# Antibody Fv mutants against a DUF6809 family protein

The target was a DUF6809 family protein from Lachnospiraceae, possibly a single domain of it. The site lay on its helices and included acidic, basic and hydrophobic side chains.

Target sequence: MKKASKKKSILKGIIDFGMYNTLEERLRNSPEYKKSRKRVGKALKKLDDLGLSEEQMDVIDDVLTVCNENAAIYGRKAYIQGFKDAIAMILEVAE

Starting Fv: VH: EVQLVQSGAEVKKPGSSVKVSCKASGYTFDSYYIHWVRQAPGQGLEWIGYILMSTGSTKYAQKFQGRVTLTSDKSTSTAYMELSSLRSEDTAVYYCARLRQRLGALHVWGQGTTVTVSS VL: DIQMTQSPSSLSASVGDRVTITCRASEHVYDYLSWYQQKPGKVPKLLIYNADNLLEGVPSRFSGSGSGTDFTLTISSLQPEDVATYYCQHYYNNLMTFGQGTRLEIK

Modelled complex:
């Protein structure tokens, strides 16, 4: 029996829209975020200046990818938790 | 040493689907992004989307939302791109490529797969 | 979404000429811009990343400059093997965009 697993959650749909559209737009227009991204770029250039071997740089690229995935998971879960907290507050007030 | 090898050319009828494979070799870790890019004859490069091999997480360009599905098989280090409801304007060379995170760019490219959509 | 606009769309130049190709982003993209070369019948090849970093093995006649919204690829002395189409590319938060390309020919 596999019927219910085919339907997309309304909650998942709202969260995906918010994260991929609304949040991304606000970040692109955030002076604080722009400054942070510039600092990341400078740090990566300093890394390149170390003259590490290609094998060493491949390991670093793998670490950066894993760190990026971890941050994306954290961000998604934080977004979902905030949404759940808002619903919980509304339900408590309605008692 | 690091290589991406794609499946062979495809000839398809309008309205059908195509599934292109991209096998990675020379990688020892599975946390990497495979991006898909197409190029119609005489035209420029067009980004389709990506898949993260370790989790199957995907993102699609808005133009392809609803028609493209990216999947992966970690046990064979193979990514797949399926494009449905094919039209003649989908005739193109389809590339897979690996993103190098520190470069922010596609350094390793597959050889390309020609998909021809004709009646 | 961010748009990447290249100019010119095509150009013809003589061997030895200095060639300049520009790329303009519709929004600020810092230095997260790369340049690719695609020779006829070949797969694209990365030349420059982060606006001005030349990839190992790319001839030193190629250089990149710019930041923010305006970027330039320069070939200091055009060679016959530089006949290709050149693309700029922006990458940010796993969202990728290519310019429309600039076709370079030898006169």

H: and L: mark heavy- and light-chain residues, numbered sequentially along each chain; unprefixed residues belong to the target. All structures and binding effects were computed, not measured in a laboratory. Each mutant was compared with the baseline, the best design up to that point.

## 1. H:Y32W and H:R98K

H:Y32 had no stable target contact, while H:R98 formed salt bridges with D61 and D62. The pair was predicted to be neutral for binding and was not kept. H:W32 stayed off the target and H:K98 only grazed D61, suggesting that those bridges were dispensable here.

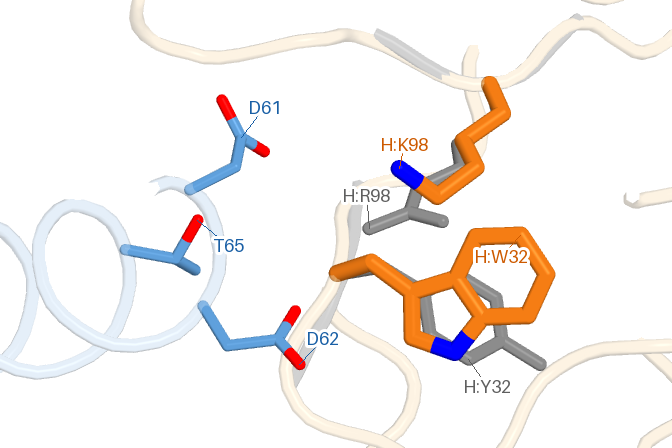
H:R98K and H:Y32W with D61, D62 and T65, showing old side chains in gray, new ones in orange and target residues in blue. Dashes in these pictures mark polar contacts in a single prediction; a bond that most other predictions lack is treated as absent in the text.

## 2. H:F29S, L:Y32L and L:Y92W

H:F29 packed against D62 and L:Y32 against R37, while L:Y92 grazed R28. The mutant gave a predicted affinity gain and became the baseline. H:S29 hydrogen-bonded to D62, L:L32 still met R37, and L:W92 packed against E24 and Y33, hydrogen-bonding to E24. A hydroxyl beside a carboxylate and a broader aromatic ring could both have helped.

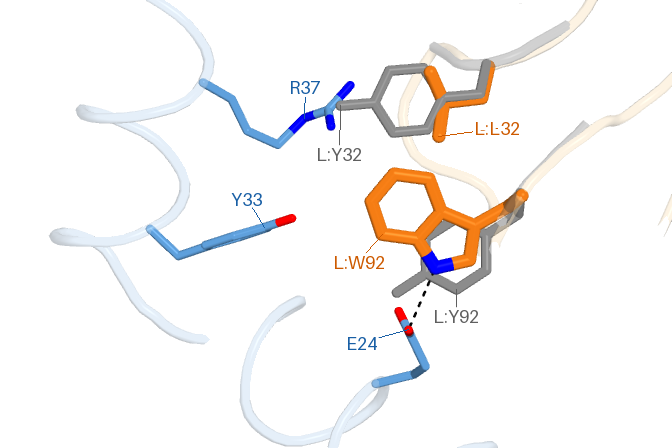
L:Y92W and L:Y32L with E24, Y33 and R37, the old binder overlaid on the new pose.

## 3. H:Y27N, L:N93I and L:L95Y

H:Y27 packed against D58 and hydrogen-bonded to D62, L:N93 brushed Y20 and E24, and L:L95 had no stable contact. Predicted binding stayed put, as did the baseline. The new residues made only glancing contacts, and H:R98 lost a bridge to D58, at little apparent cost.

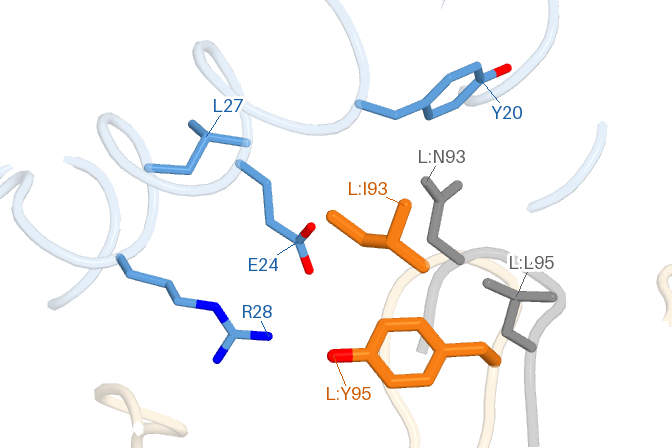
L:N93I and L:L95Y with Y20, E24, L27 and R28.

## 4. H:Y33H, H:R102Q and L:Y30R

H:Y33 contacted T65 and E69; H:R102 bridged to D48 and contacted M57 and D61; L:Y30 hydrogen-bonded to the L27 and R28 backbone. The computed effect on binding was unfavorable, and the mutant was discarded. No reliable pose emerged, leaving the cause uncertain, although L:R30 would have brought positive charge toward R28.

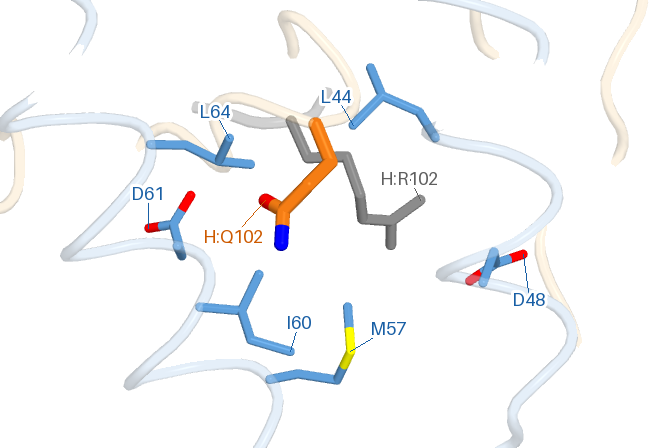
H:R102Q with L44, D48, M57, I60, D61 and L64.

## 5. H:R102M, H:H107K and L:Y49R

H:R102 contacted D48, M57 and D61, whereas H:H107 and L:Y49 had no stable contacts. The set was predicted to be favorable for binding and became the baseline. In a shifted pose, H:M102 packed against L47, L52, M57 and I60 and kept the backbone hydrogen bond to D61. L:R49 took over the D48 bridge, and H:K107 paired with E54. The likely benefit was a flexible nonpolar side chain in a hydrophobic patch, with positive charges at its acidic rim.

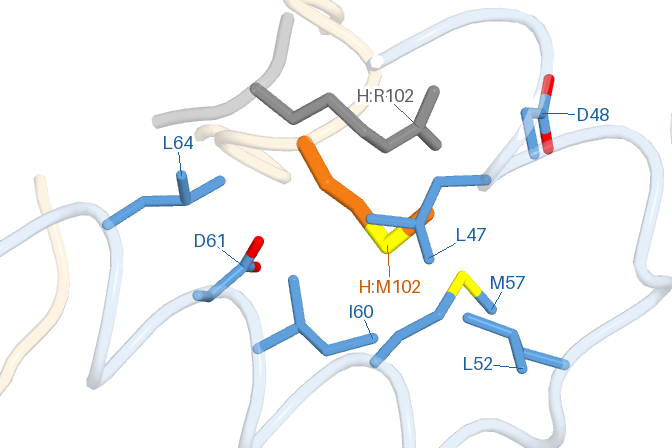
H:R102M with L47, D48, L52, M57, I60, D61 and L64.

## 6. L:R49P, L:D52E and L:W92R

L:R49 bridged to D48 and L:D52 to K45, while L:W92 packed against R37 and V40. The mutant showed a predicted affinity loss and was dropped. The pose moved, and both bridges disappeared. L:R92 paired with E24 but sat near R28, so repulsion may have compounded the losses.

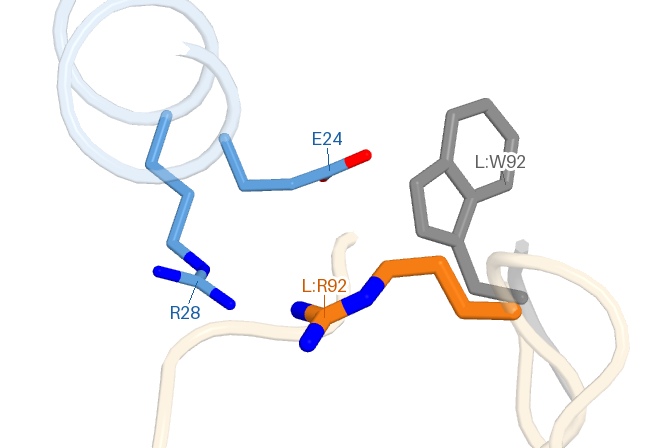
L:W92R with E24 and R28, the old binder overlaid on the new pose.

## 7. H:Y33G, L:N50K and L:L95D

H:Y33 grazed T65 and E69, L:N50 packed against K45 and hydrogen-bonded to D48, and L:L95 had no stable contact. Predicted binding went down sharply, and the baseline stood. Without a dependable pose, a lysine near K45 and the missing H:Y33 ring remained only candidate causes.

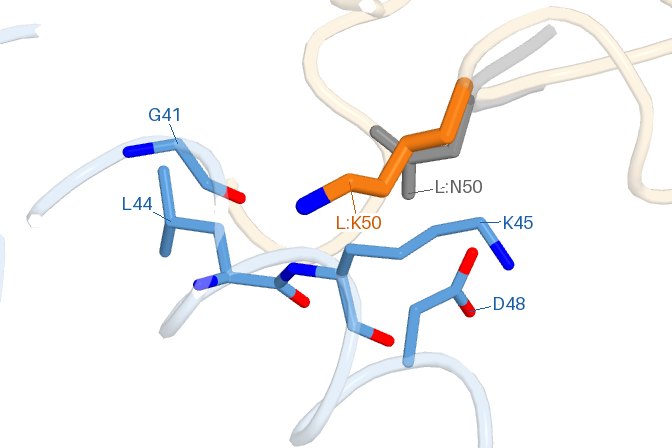
L:N50K with G41, L44, K45 and D48, the mutant overlaid on the baseline pose.

## 8. H:Q101S and L:V29H

H:Q101 contacted D61, L64 and T65, and L:V29 brushed R37. The computed call was neutral, and neither mutation was kept. L:H29 made no stable contact. H:S101 lost L64 and T65 but retained its packing and backbone hydrogen bond with D61, suggesting that the longer side chain added little.

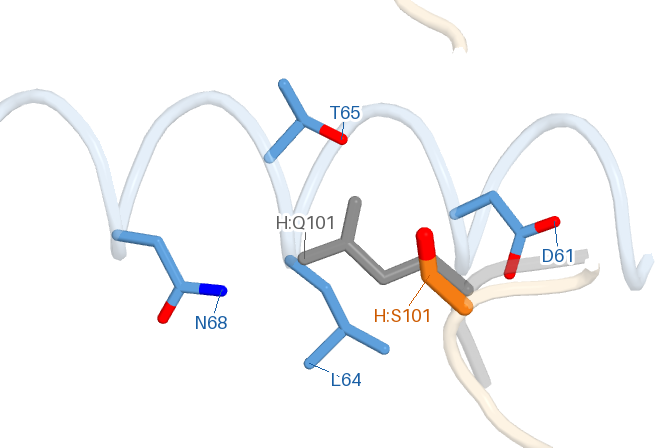
H:Q101S with D61, L64, T65 and N68.

## 9. H:Y33F, H:R100W and L:W92F

H:Y33 grazed T65 and E69; H:R100 bridged to E54, D58 and D61; L:W92 packed against R37 and V40. The set was predicted to be unfavorable for binding and was rejected. H:F33 only grazed T65, and L:F92 lost V40. H:W100 packed well and hydrogen-bonded to D58, but probably could not replace a positive charge in this acidic cluster.

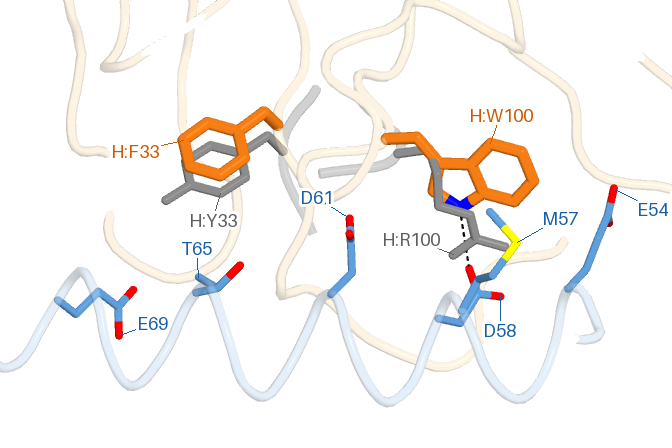
H:R100W and H:Y33F with E54, M57, D58, D61, T65 and E69.

## 10. H:Y33N, H:R100Y and L:W92Y

The same baseline residues were mutated: H:Y33 beside T65 and E69, H:R100 in the acidic cluster, and L:W92 against R37 and V40. A large affinity loss was predicted, and the baseline remained. H:N33 grazed T65, L:Y92 contacted Y33 and R37, and H:Y100 contacted D58 and D61 without salt bridges. Lost charge was again plausible, but the contacts did not explain the steeper decline.

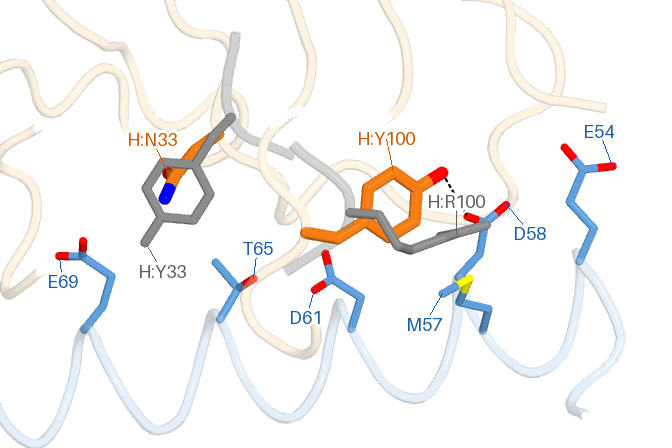
H:R100Y and H:Y33N with E54, M57, D58, D61, T65 and E69.

## 11. H:L103Y and L:Y30F

H:L103 packed against D48 and L:Y30 against K38. Predicted binding went up, and this mutant became the baseline. H:Y103 only brushed D48 and M57, but in a shifted pose L:F30 packed against R28, Y33, K34 and R37. H:Y33 regained its E69 hydrogen bond, and H:R98 bridged to D62. Without a hydroxyl, the L:F30 ring may have settled more easily among the aliphatic stems of the basic residues.

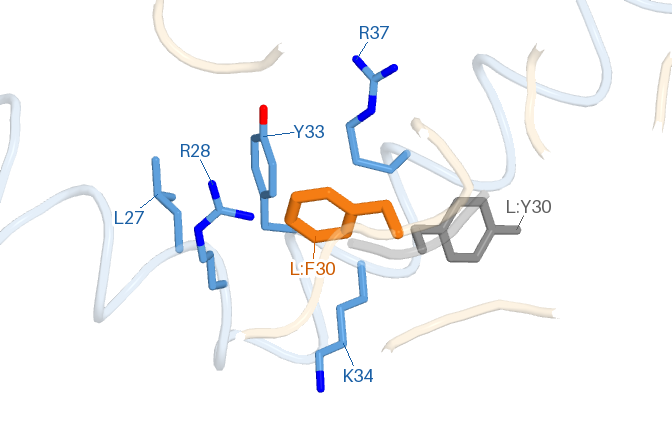
L:Y30F with L27, R28, Y33, K34 and R37, the old binder overlaid on the new pose.

## 12. H:M102R and L:W92Y

H:M102 packed against L47, M57, I60, D61 and L64, and L:W92 against E24, L27, R28 and Y33. These reversions were judged unfavorable in the model and were dropped. H:R102 bridged to D48 and D61 but lost L47 and I60, while L:Y92 retained only Y33. The new bridges apparently did not repay the lost packing.

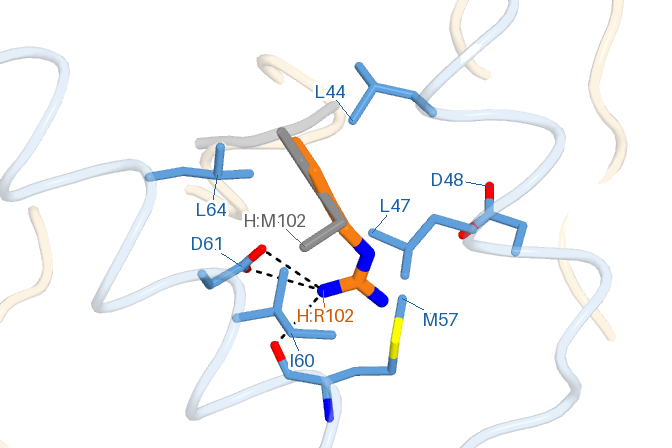
H:M102R with L44, L47, D48, M57, I60, D61 and L64.

## 13. H:S31R, H:Y103D and L:N93G

H:S31 lay against D62, H:Y103 brushed D48 and M57, and L:N93 hydrogen-bonded to E24. The set was predicted to be strongly unfavorable for binding and was discarded. H:R31 reached V66 and bridged to E69, but H:D103 and L:G93 had no stable contacts. The pose shifted, breaking the H:S29, H:Y33 and H:R98 links to D62, E69 and D58, respectively. An aspartate facing this acidic surface may have contributed.

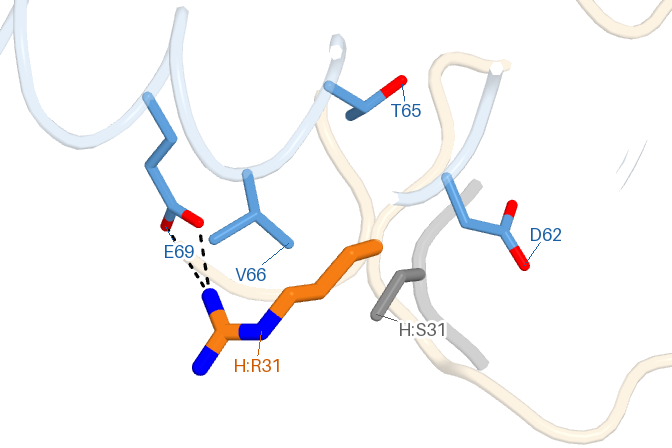
H:S31R with D62, T65, V66 and E69.

## 14. H:L52H and L:N93Q

H:L52 packed against E69, and L:N93 hydrogen-bonded to E24. Predicted affinity was at parity, leaving the baseline unchanged. H:H52 hydrogen-bonded to E69, while L:Q93 lost E24 and L:W92 lost its hydrogen bond to Y33. These changes may have offset one another.

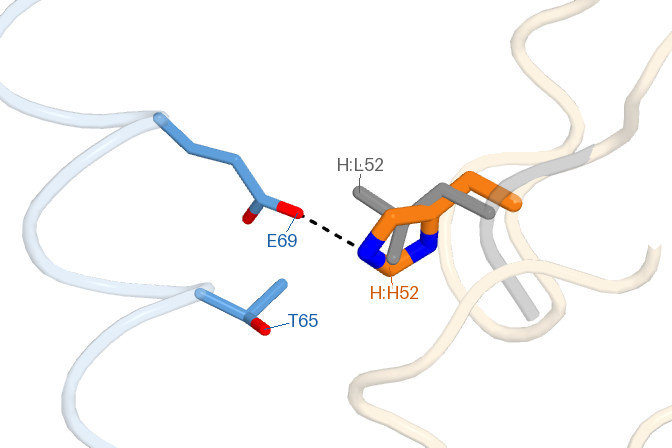
H:L52H with T65 and E69.

## 15. L:F30Y, L:D31G and L:N53E

L:F30 packed against R28, Y33, K34 and R37; L:D31 grazed G41; L:N53 grazed K45 and D48. Predicted binding went down, and the mutations were not kept. The pose shifted, L:Y30 met only R37 and K38, and L:G31 had no stable contact. L:E53 paired with K45 but approached D49. Poorer ring placement and charge repulsion were both plausible causes.

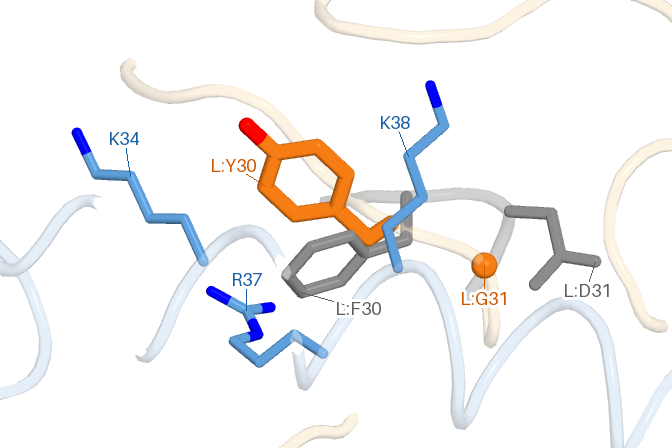
L:F30Y and L:D31G with K34, R37 and K38, the old binder overlaid on the new pose.

## 16. H:L52I and L:N53G

H:L52 packed against E69, and L:N53 brushed K45 and D48. The computed call was unfavorable, so the baseline stood. H:I52 still met E69, L:G53 had no stable contact, and H:R98 lost its D62 bridge. These modest changes did not clearly explain the result.

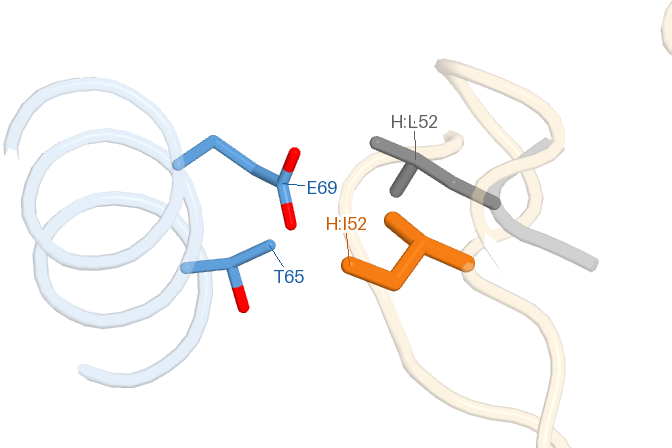
H:L52I with T65 and E69.

## Final design and target preferences

Mutant 11 was the best overall, with a confidently modelled interface and far better predicted binding than the start. It carried H:F29S, H:R102M, H:L103Y, H:H107K, L:Y30F, L:Y32L, L:Y49R and L:Y92W.

Final Fv: VH: EVQLVQSGAEVKKPGSSVKVSCKASGYTSDSYYIHWVRQAPGQGLEWIGYILMSTGSTKYAQKFQGRVTLTSDKSTSTAYMELSSLRSEDTAVYYCARLRQMYGALKVWGQGTTVTVSS VL: DIQMTQSPSSLSASVGDRVTITCRASEHVFDLLSWYQQKPGKVPKLLIRNADNLLEGVPSRFSGSGSGTDFTLTISSLQPEDVATYYCQHYWNNLMTFGQGTRLEIK

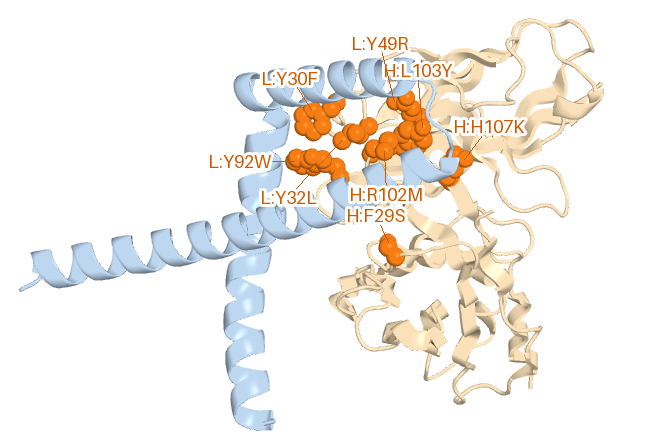
The whole final complex, with the target in pale blue, the binder in pale orange and side chains differing from the start as orange spheres.

No mutation was tested alone, so individual preferences remained inferences. On the acidic face, the predictions favored positive charge: H:R100 and H:K107 toward E54 and D58, and L:R49 toward D48. They favored nonpolar H:M102 against L47, M57, I60 and L64, with backbone hydrogen bonds from H:Q101 and H:M102 to D61. Hydroxyl-bearing H:S29 and H:Y33 suited D62 and E69. Around R28 and Y33, the preference was for aromatic packing by L:F30 and L:W92.

The predictions disfavored mutants that replaced H:Y33, removed the H:R100 charge, placed polar side chains at H:102 or replaced L:W92. They also argued against adding charges beside like charges, as at R28 or D49, even when a new salt bridge formed.